# Shaping a minibinder against a carboxymuconolactone decarboxylase family protein

The target was a carboxymuconolactone decarboxylase family protein from Clostridia. Its binding site was mostly helical, with contributions from adjoining loops and the N-terminal segment.

Target sequence: MTKRYPKFVESLKETDPPLYEVVTKNWDLAMAPGELDAKTKVFLAMALDALAEAGEGVQVLANQARALGATEGEIAEVLRIAYLVAGNKTLAATRGAYTKQ

Starting binder, 76 residues: MTPRQKELKGKLEAALERFAEVFDGGPLYSDKEHVESADGVRDALKAYQDSVPSEAEKKAIDWEAAKIVMRSGDHQ

Modelled complex:
């Protein structure tokens, strides 16, 4: 029997079965085979967790990416993009501090 | 399926089981153990994919492993 979902989702099967059904359908919609390859989906989730400051999630997703053949260079590039996006927030937020620039 | 392909498939299945065990254990396993279990899947996946002749078969193998790695919900 294949392990289905992470523990925080699987526990809903016992504690809130209607929510479990909704959550797992959404999970499958997002993460099942589709037009994006699996490694690409993992990279997207990793960058989003980095922006959400979910450090444990970033580590988990990096290891999932490695299992799917991601190189350390590819992981670094994903994280560089996350850094750029986060830094753009600072540039946008601080624009008004400059008066004669 | 050749006997070599069957052997490599079995090694991939074992690597995936180890990865899932380590994943579920979370902080019970060291960071090194988490990385090693992922590397194990990578190596076994590549070896099995290299043993099949078509890109369609390689892609099917990739997604079969990915469902387990990503915990995605194709449970048929």
């Amino acid at each position: 029997m294949t392990k289905r979902y992470p523990k925080f989702v699987e526990s809903l099967k016992e504690t809130d079965p209607p929510l479990y059904e909704v959550v797992t359908k959404n999970w499958d919609l997002a993460m099942a085979p589709g037009e994006l390859d699996a490694k690409t989906k993992v990279f997207l989730a990793m960058a989003l967790d980095a922006l959400a400051e979910a450090g444990e999630g970033v580590q988990v997703l990096a290891n999932q990416a490695r299992a799917l053949g991601a190189t350390e260079g590819e992981i670094a590039e994903v994280l560089r993009i996350a850094y750029l996006v986060a830094g753009n927030k600072t540039l946008a937020a601080t624009r008004g501090a400059y008066t004669k620039q | 399926m050749t006997p070599r392909q069957k052997e490599l498939k079995g090694k991939l299945e074992a690597a995936l089981e180890r990865f899932a065990e380590v994943f579920d254990g979370g902080p019970l396993y060291s960071d090194k153990e988490h990385v090693e279990s992922a590397d194990g899947v990578r190596d076994a996946l590549k070896a099995y994919q290299d043993s099949v002749p078509s890109e369609a078969e390689k892609k099917a193998i990739d997604w079969e492993a990915a469902k387990i790695v990503m915990r995605s919900g194709d449970h048929q």

Nothing here was measured experimentally; all structures and binding effects were computational predictions.

In the starting model, binder residues F19, A38, V41, R42 and V69 gathered around target A67, while binder W63 and M70 lay against a neighboring surface that included target P33, A38 and V42. Each variant carried one swap in the binder and was compared with the baseline, the best design up to that point.

## 1. G73→H

For this binder, G73→H was predicted to be binding-neutral. The glycine, in the loop after helix 3, had hydrogen-bonded through its backbone to target D28. Histidine rested on target P6 instead, and binder M70 lost contact with target A38. The starting design remained the baseline.

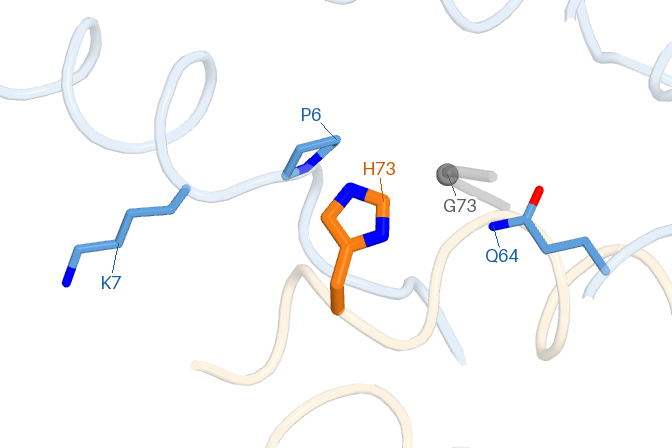
G73→H with the old binder laid onto the new pose, showing the old residue in gray, the new in orange, and target P6, K7 and Q64 in blue. The close-ups each come from a single predicted structure, whose polar contacts are dashed; some don't hold up in repeat predictions, and the text doesn't count them.

## 2. V69→L

With V69→L, the modelled complex seemed more loosely bound. Leucine kept this helix 3 position's backbone hydrogen bond to target Q64 and its packing on A67 and L68, but no longer packed against Q64. Binder F19 and M70 also lost contacts, although L45 and D74 gained some. The larger side chain may have disturbed a close fit.

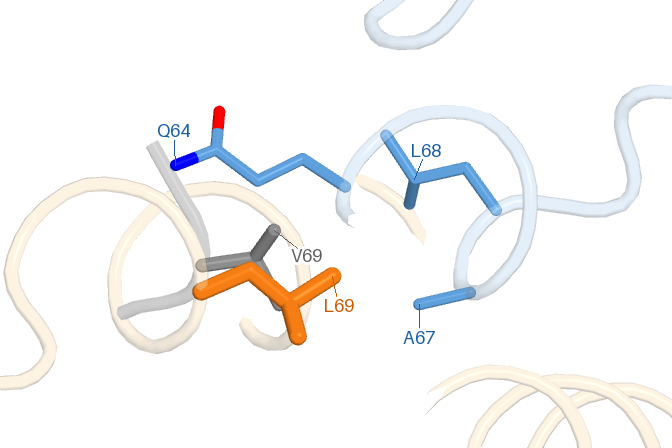
V69→L beside target Q64, A67 and L68.

## 3. L45→R

If L45→R was made, binding was expected to be poorer. Leucine, in helix 2, had only grazed target A67, whereas arginine hydrogen-bonded to the backbone of target A67 and L68. However, binder R42 lost its packing and backbone hydrogen bond with A67, suggesting that the new bonds displaced a more useful interaction.

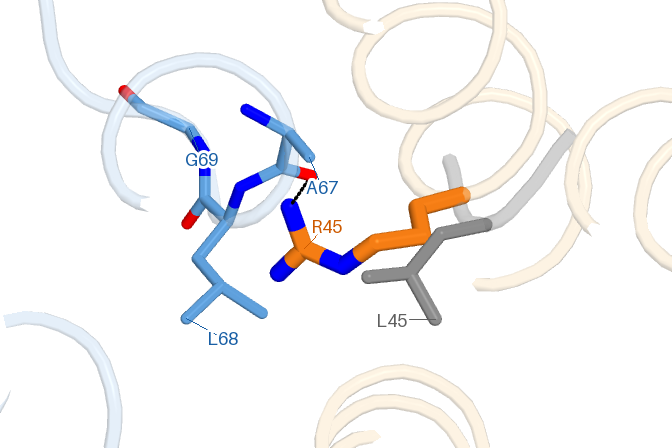
L45→R beside target A67, L68 and G69.

## 4. R42→T

Owing to R42→T, the complex was predicted to weaken greatly. Arginine, in helix 2, had touched target A67 and G69 and formed a backbone-to-backbone hydrogen bond with A67. The variant could not be placed reliably on the target. Threonine branches at its β-carbon and suits helices poorly, so it may have upset the local backbone geometry.

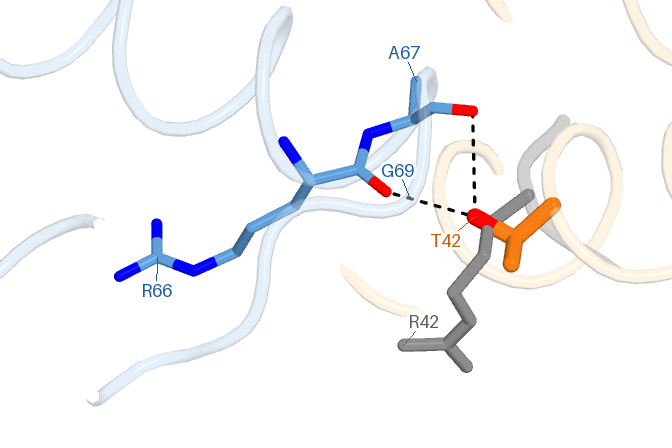
R42→T with target R66, A67 and G69.

## 5. V69→E

For this binder, V69→E severely hindered predicted binding. Valine had nestled against target Q64, A67 and L68, and no dependable arrangement emerged with glutamate. A plausible cause was the cost of burying a charge against a largely nonpolar patch.

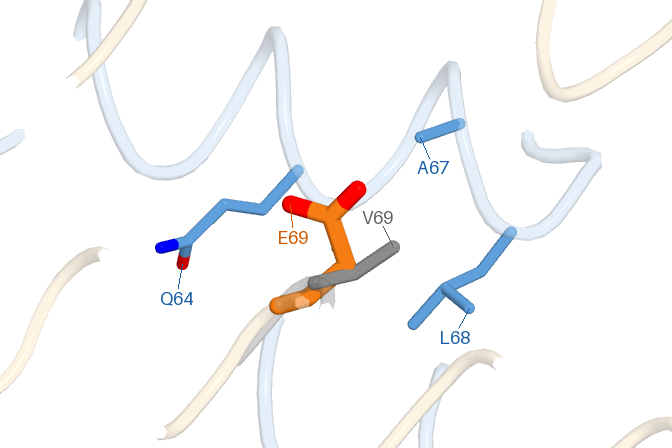
V69→E laid onto the earlier design's pose, with target Q64, A67 and L68.

## 6. R42→A

With R42→A, the modelled complex seemed about as tightly bound, and the baseline was kept. Alanine gave up the packing on target A67 and G69 but preserved the backbone hydrogen bond. Together with the threonine result, this suggested that a helix-friendly residue mattered more here than length or charge.

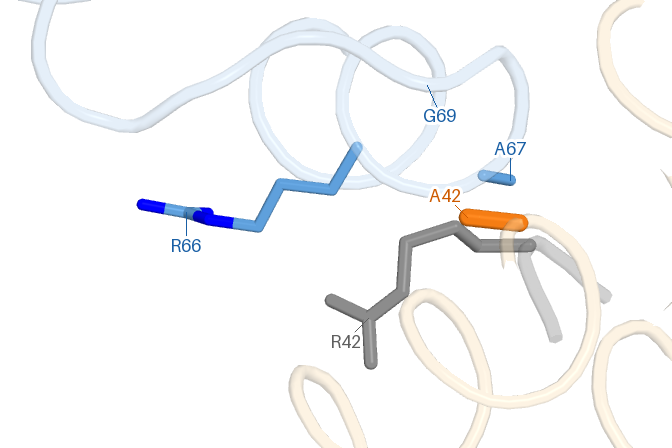
R42→A beside target R66, A67 and G69.

## 7. V69→T

If V69→T was made, binding was expected to be far poorer. The binder's position became too uncertain for contacts to be assigned. Threonine has nearly the shape of valine, with a hydroxyl replacing a methyl, so the patch at target A67 and L68 probably required a nonpolar partner as well as a good fit.

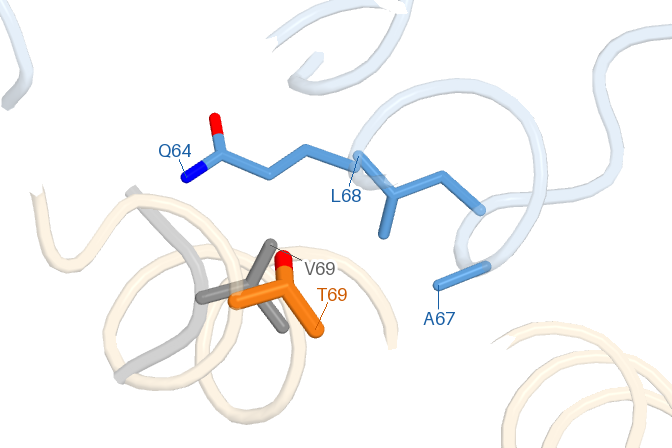
V69→T with target Q64, A67 and L68.

## 8. R71→Q

After R71→Q, the complex was predicted to hold much as before. Packing from this helix 3 position shifted from target K3 to R4, and binder M70 lost contact with target A38. The positive charge appeared dispensable in this setting, but the swap was not adopted.

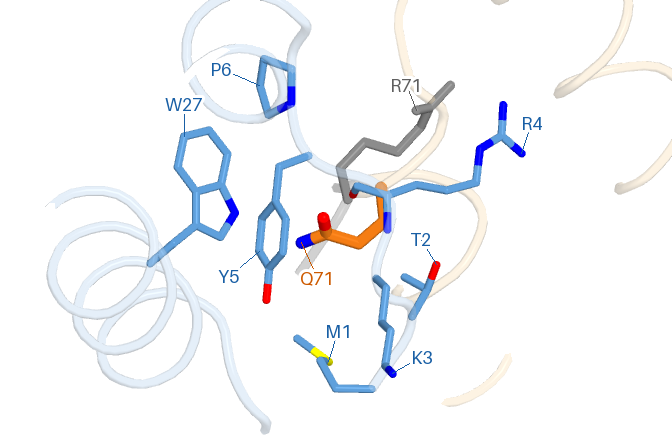
R71→Q with target M1 through P6 and W27.

## 9. D24→Y

For this binder, D24→Y hindered predicted binding. Aspartate, in helix 1, had brushed target K7, while tyrosine found no lasting partner. Binder R71 gained a salt bridge to target D28. Removing a negative charge near the target's basic N-terminal segment may have hurt, although the contacts alone did not establish this.

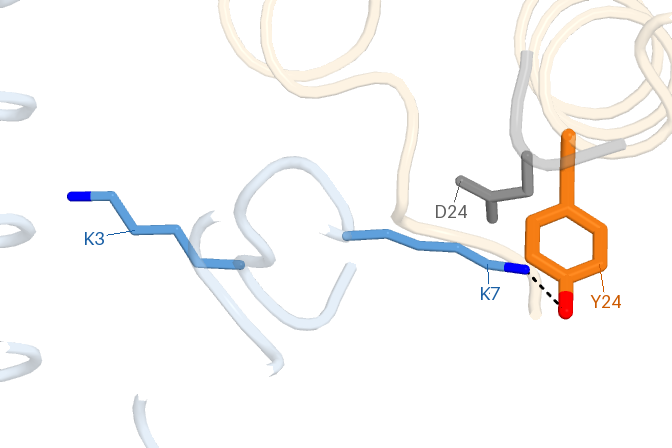
D24→Y with target K3 and K7.

## 10. S72→G

With S72→G, the computed complex seemed about as tightly bound. This loop serine had only skimmed target Y5 and D28, and glycine made no persistent contact. Binder L45 gained packing on target L68 while binder M70 lost it on target A38. The baseline was unchanged.

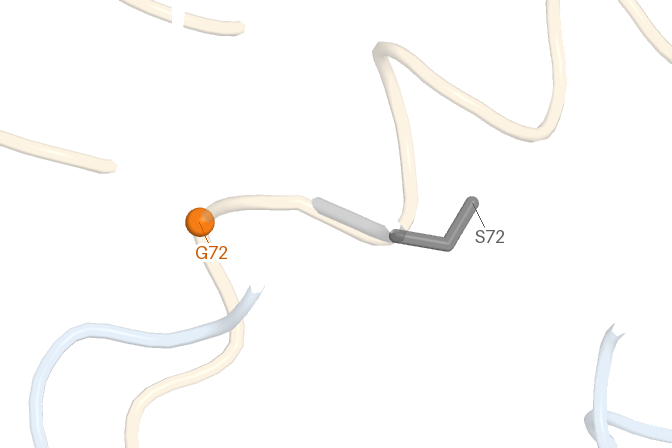
S72→G with the old binder laid onto the new pose and no target residue near enough to draw.

## 11. D39→Y

If D39→Y was made, binding was expected to be better. Aspartate, in helix 2, had scarcely reached target R66. Tyrosine lay against R66 and hydrogen-bonded to target E72, with no contacts lost elsewhere. An aromatic ring can pack along an arginine while its hydroxyl donates to a carboxylate, which probably explained the gain. This variant became the baseline.

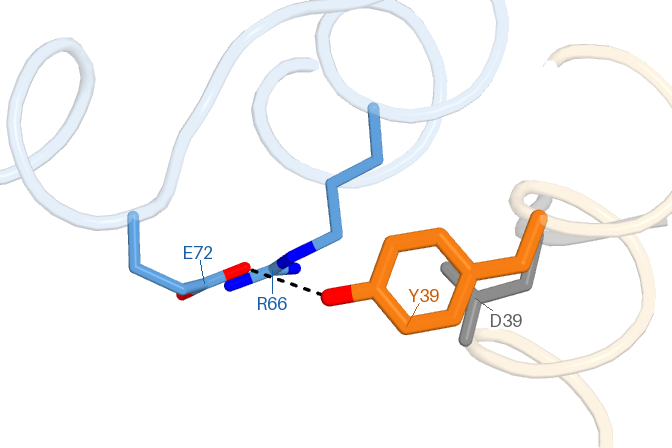
D39→Y beside target R66 and E72.

## 12. I68→F

Owing to I68→F, the complex was predicted to weaken. Neither side chain at this helix 3 position touched the target consistently, and the only change was new packing of binder Q76 on target K7. The contacts did not explain the decline.

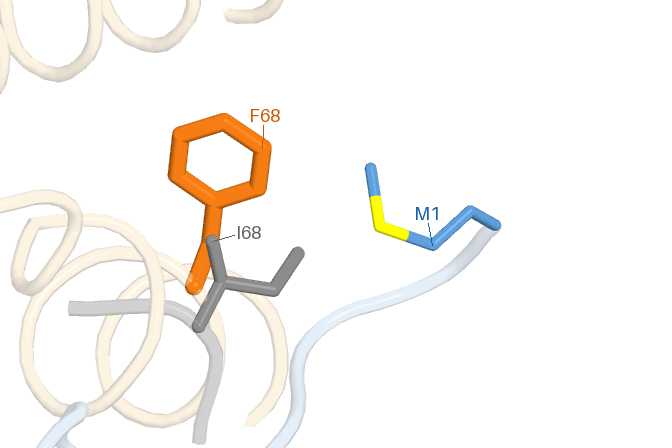
I68→F with target M1.

## 13. V41→P

For this binder, V41→P greatly hindered predicted binding. Proline still touched target A67, as valine had, but binder A38 lost target N63, and binder Y39 lost target R66 and E72. Proline lacks the amide hydrogen used in helical bonding, so it probably distorted helix 2 and displaced its neighbors.

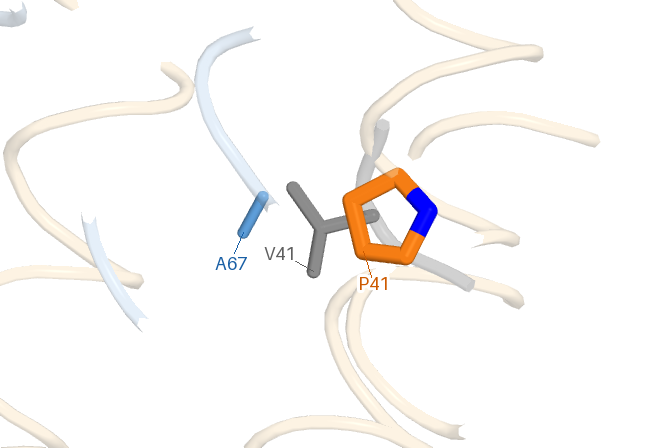
V41→P beside target A67.

## 14. F23→Q

With F23→Q, the modelled complex seemed more tightly bound. Phenylalanine, in helix 1, had rested on target V60, whereas glutamine only grazed target N63. The gains lay elsewhere: the backbone of binder M70 hydrogen-bonded to target Q64, and binder R71 formed hydrogen bonds with target K3. Removing the bulky ring may have let helix 3 settle more favorably. The baseline now carried F23→Q/D39→Y.

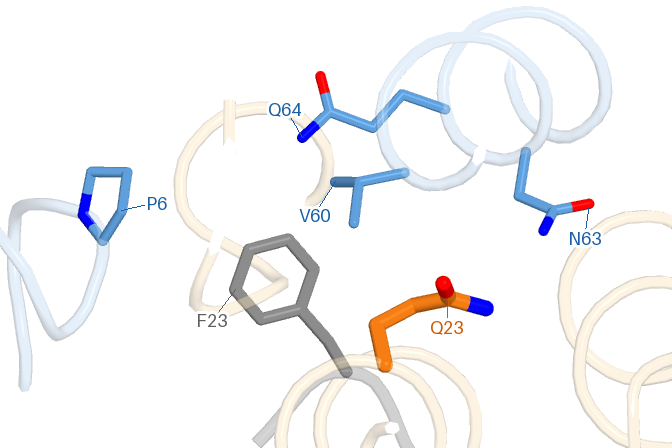
F23→Q with target P6, V60, N63 and Q64.

## 15. V35→T

If V35→T was made, binding was expected to be poorer. Both side chains, in helix 2, made only glancing contact with target N63 and R66. Binder Q23 gained a hydrogen bond to target Q64, but the backbones of binder M70 and R71 lost theirs to target Q64 and K3, and M70 came away from target A38. The harm therefore seemed indirect.

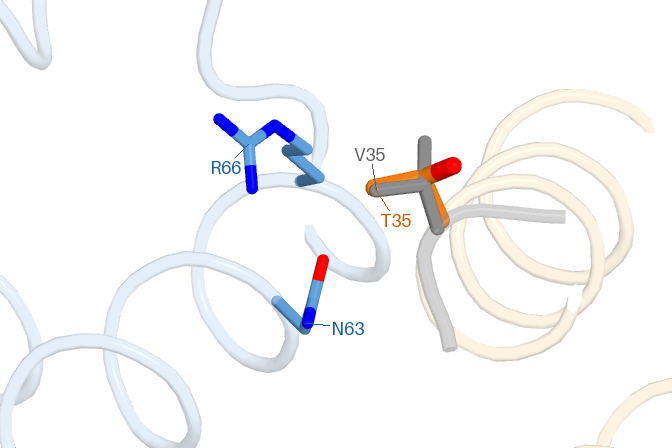
V35→T beside target N63 and R66.

## 16. R42→P

Owing to R42→P, the complex was predicted to weaken. Proline retained the packing on target A67 and G69 but lost the backbone hydrogen bond, and binder W63 lost contact with target D37, A38 and K41. Alanine had done the reverse, keeping the bond without the packing, and had been tolerated. The comparison again pointed to the backbone.

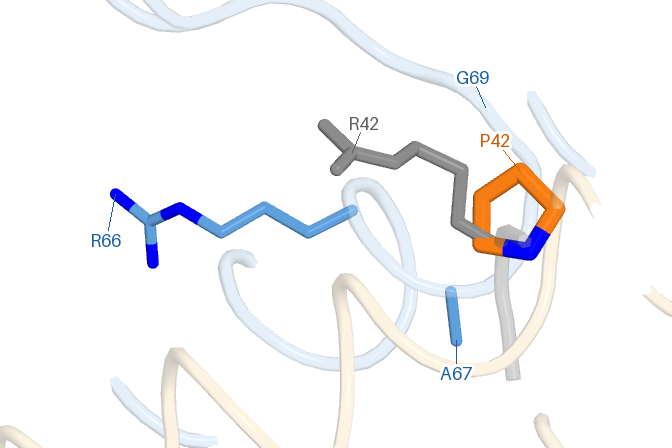
R42→P beside target R66, A67 and G69.

## 17. K67→R

For this binder, K67→R was predicted to be binding-neutral. Lysine, in helix 3, had leaned on target P33, while arginine kept the charge but held no stable contact. That packing apparently contributed little, and the swap was not kept.

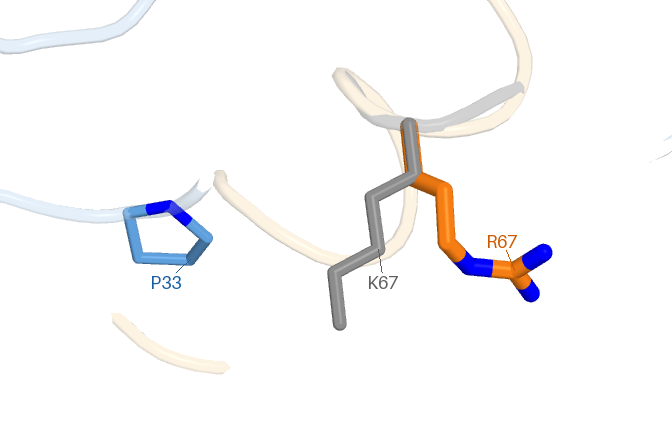
K67→R with target P33.

## What this target wanted from a binder

The best design overall carried F23→Q/D39→Y. It had a confidently modelled interface and was predicted to bind far better than the starting design.

Final binder: MTPRQKELKGKLEAALERFAEVQDGGPLYSDKEHVESAYGVRDALKAYQDSVPSEAEKKAIDWEAAKIVMRSGDHQ

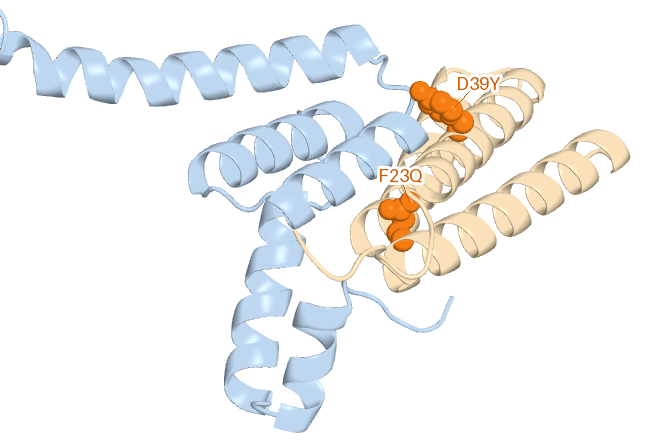
The whole final complex, with the target in pale blue, the binder in pale orange and the side chains from F23→Q/D39→Y as orange spheres.

The predictions favored a binder that closely surrounded target N63 through G69, using binder F19, A38, Y39, V41, R42, A66 and V69. Binder W63 and M70 covered the adjoining surface, while D24, R71 and the tail engaged the target's N-terminal segment. Several of these, including F19, W63 and M70, were never swapped, so their importance rested on contacts alone.

On the binder, the predictions favored compact, nonpolar valine at 69 and a helix-friendly arginine or alanine at 42 that preserved the backbone bond to target A67. They preferred tyrosine at 39, reaching target R66 and E72, and glutamine over phenylalanine at 23. They also favored keeping V35, L45, I68 and D24, the last of which formed a salt bridge with target K3 in the final model.

The predictions argued against polar or larger side chains at binder position 69, proline at 41 or 42, threonine at 42, and new contacts gained at the expense of the backbone hydrogen bond to target A67.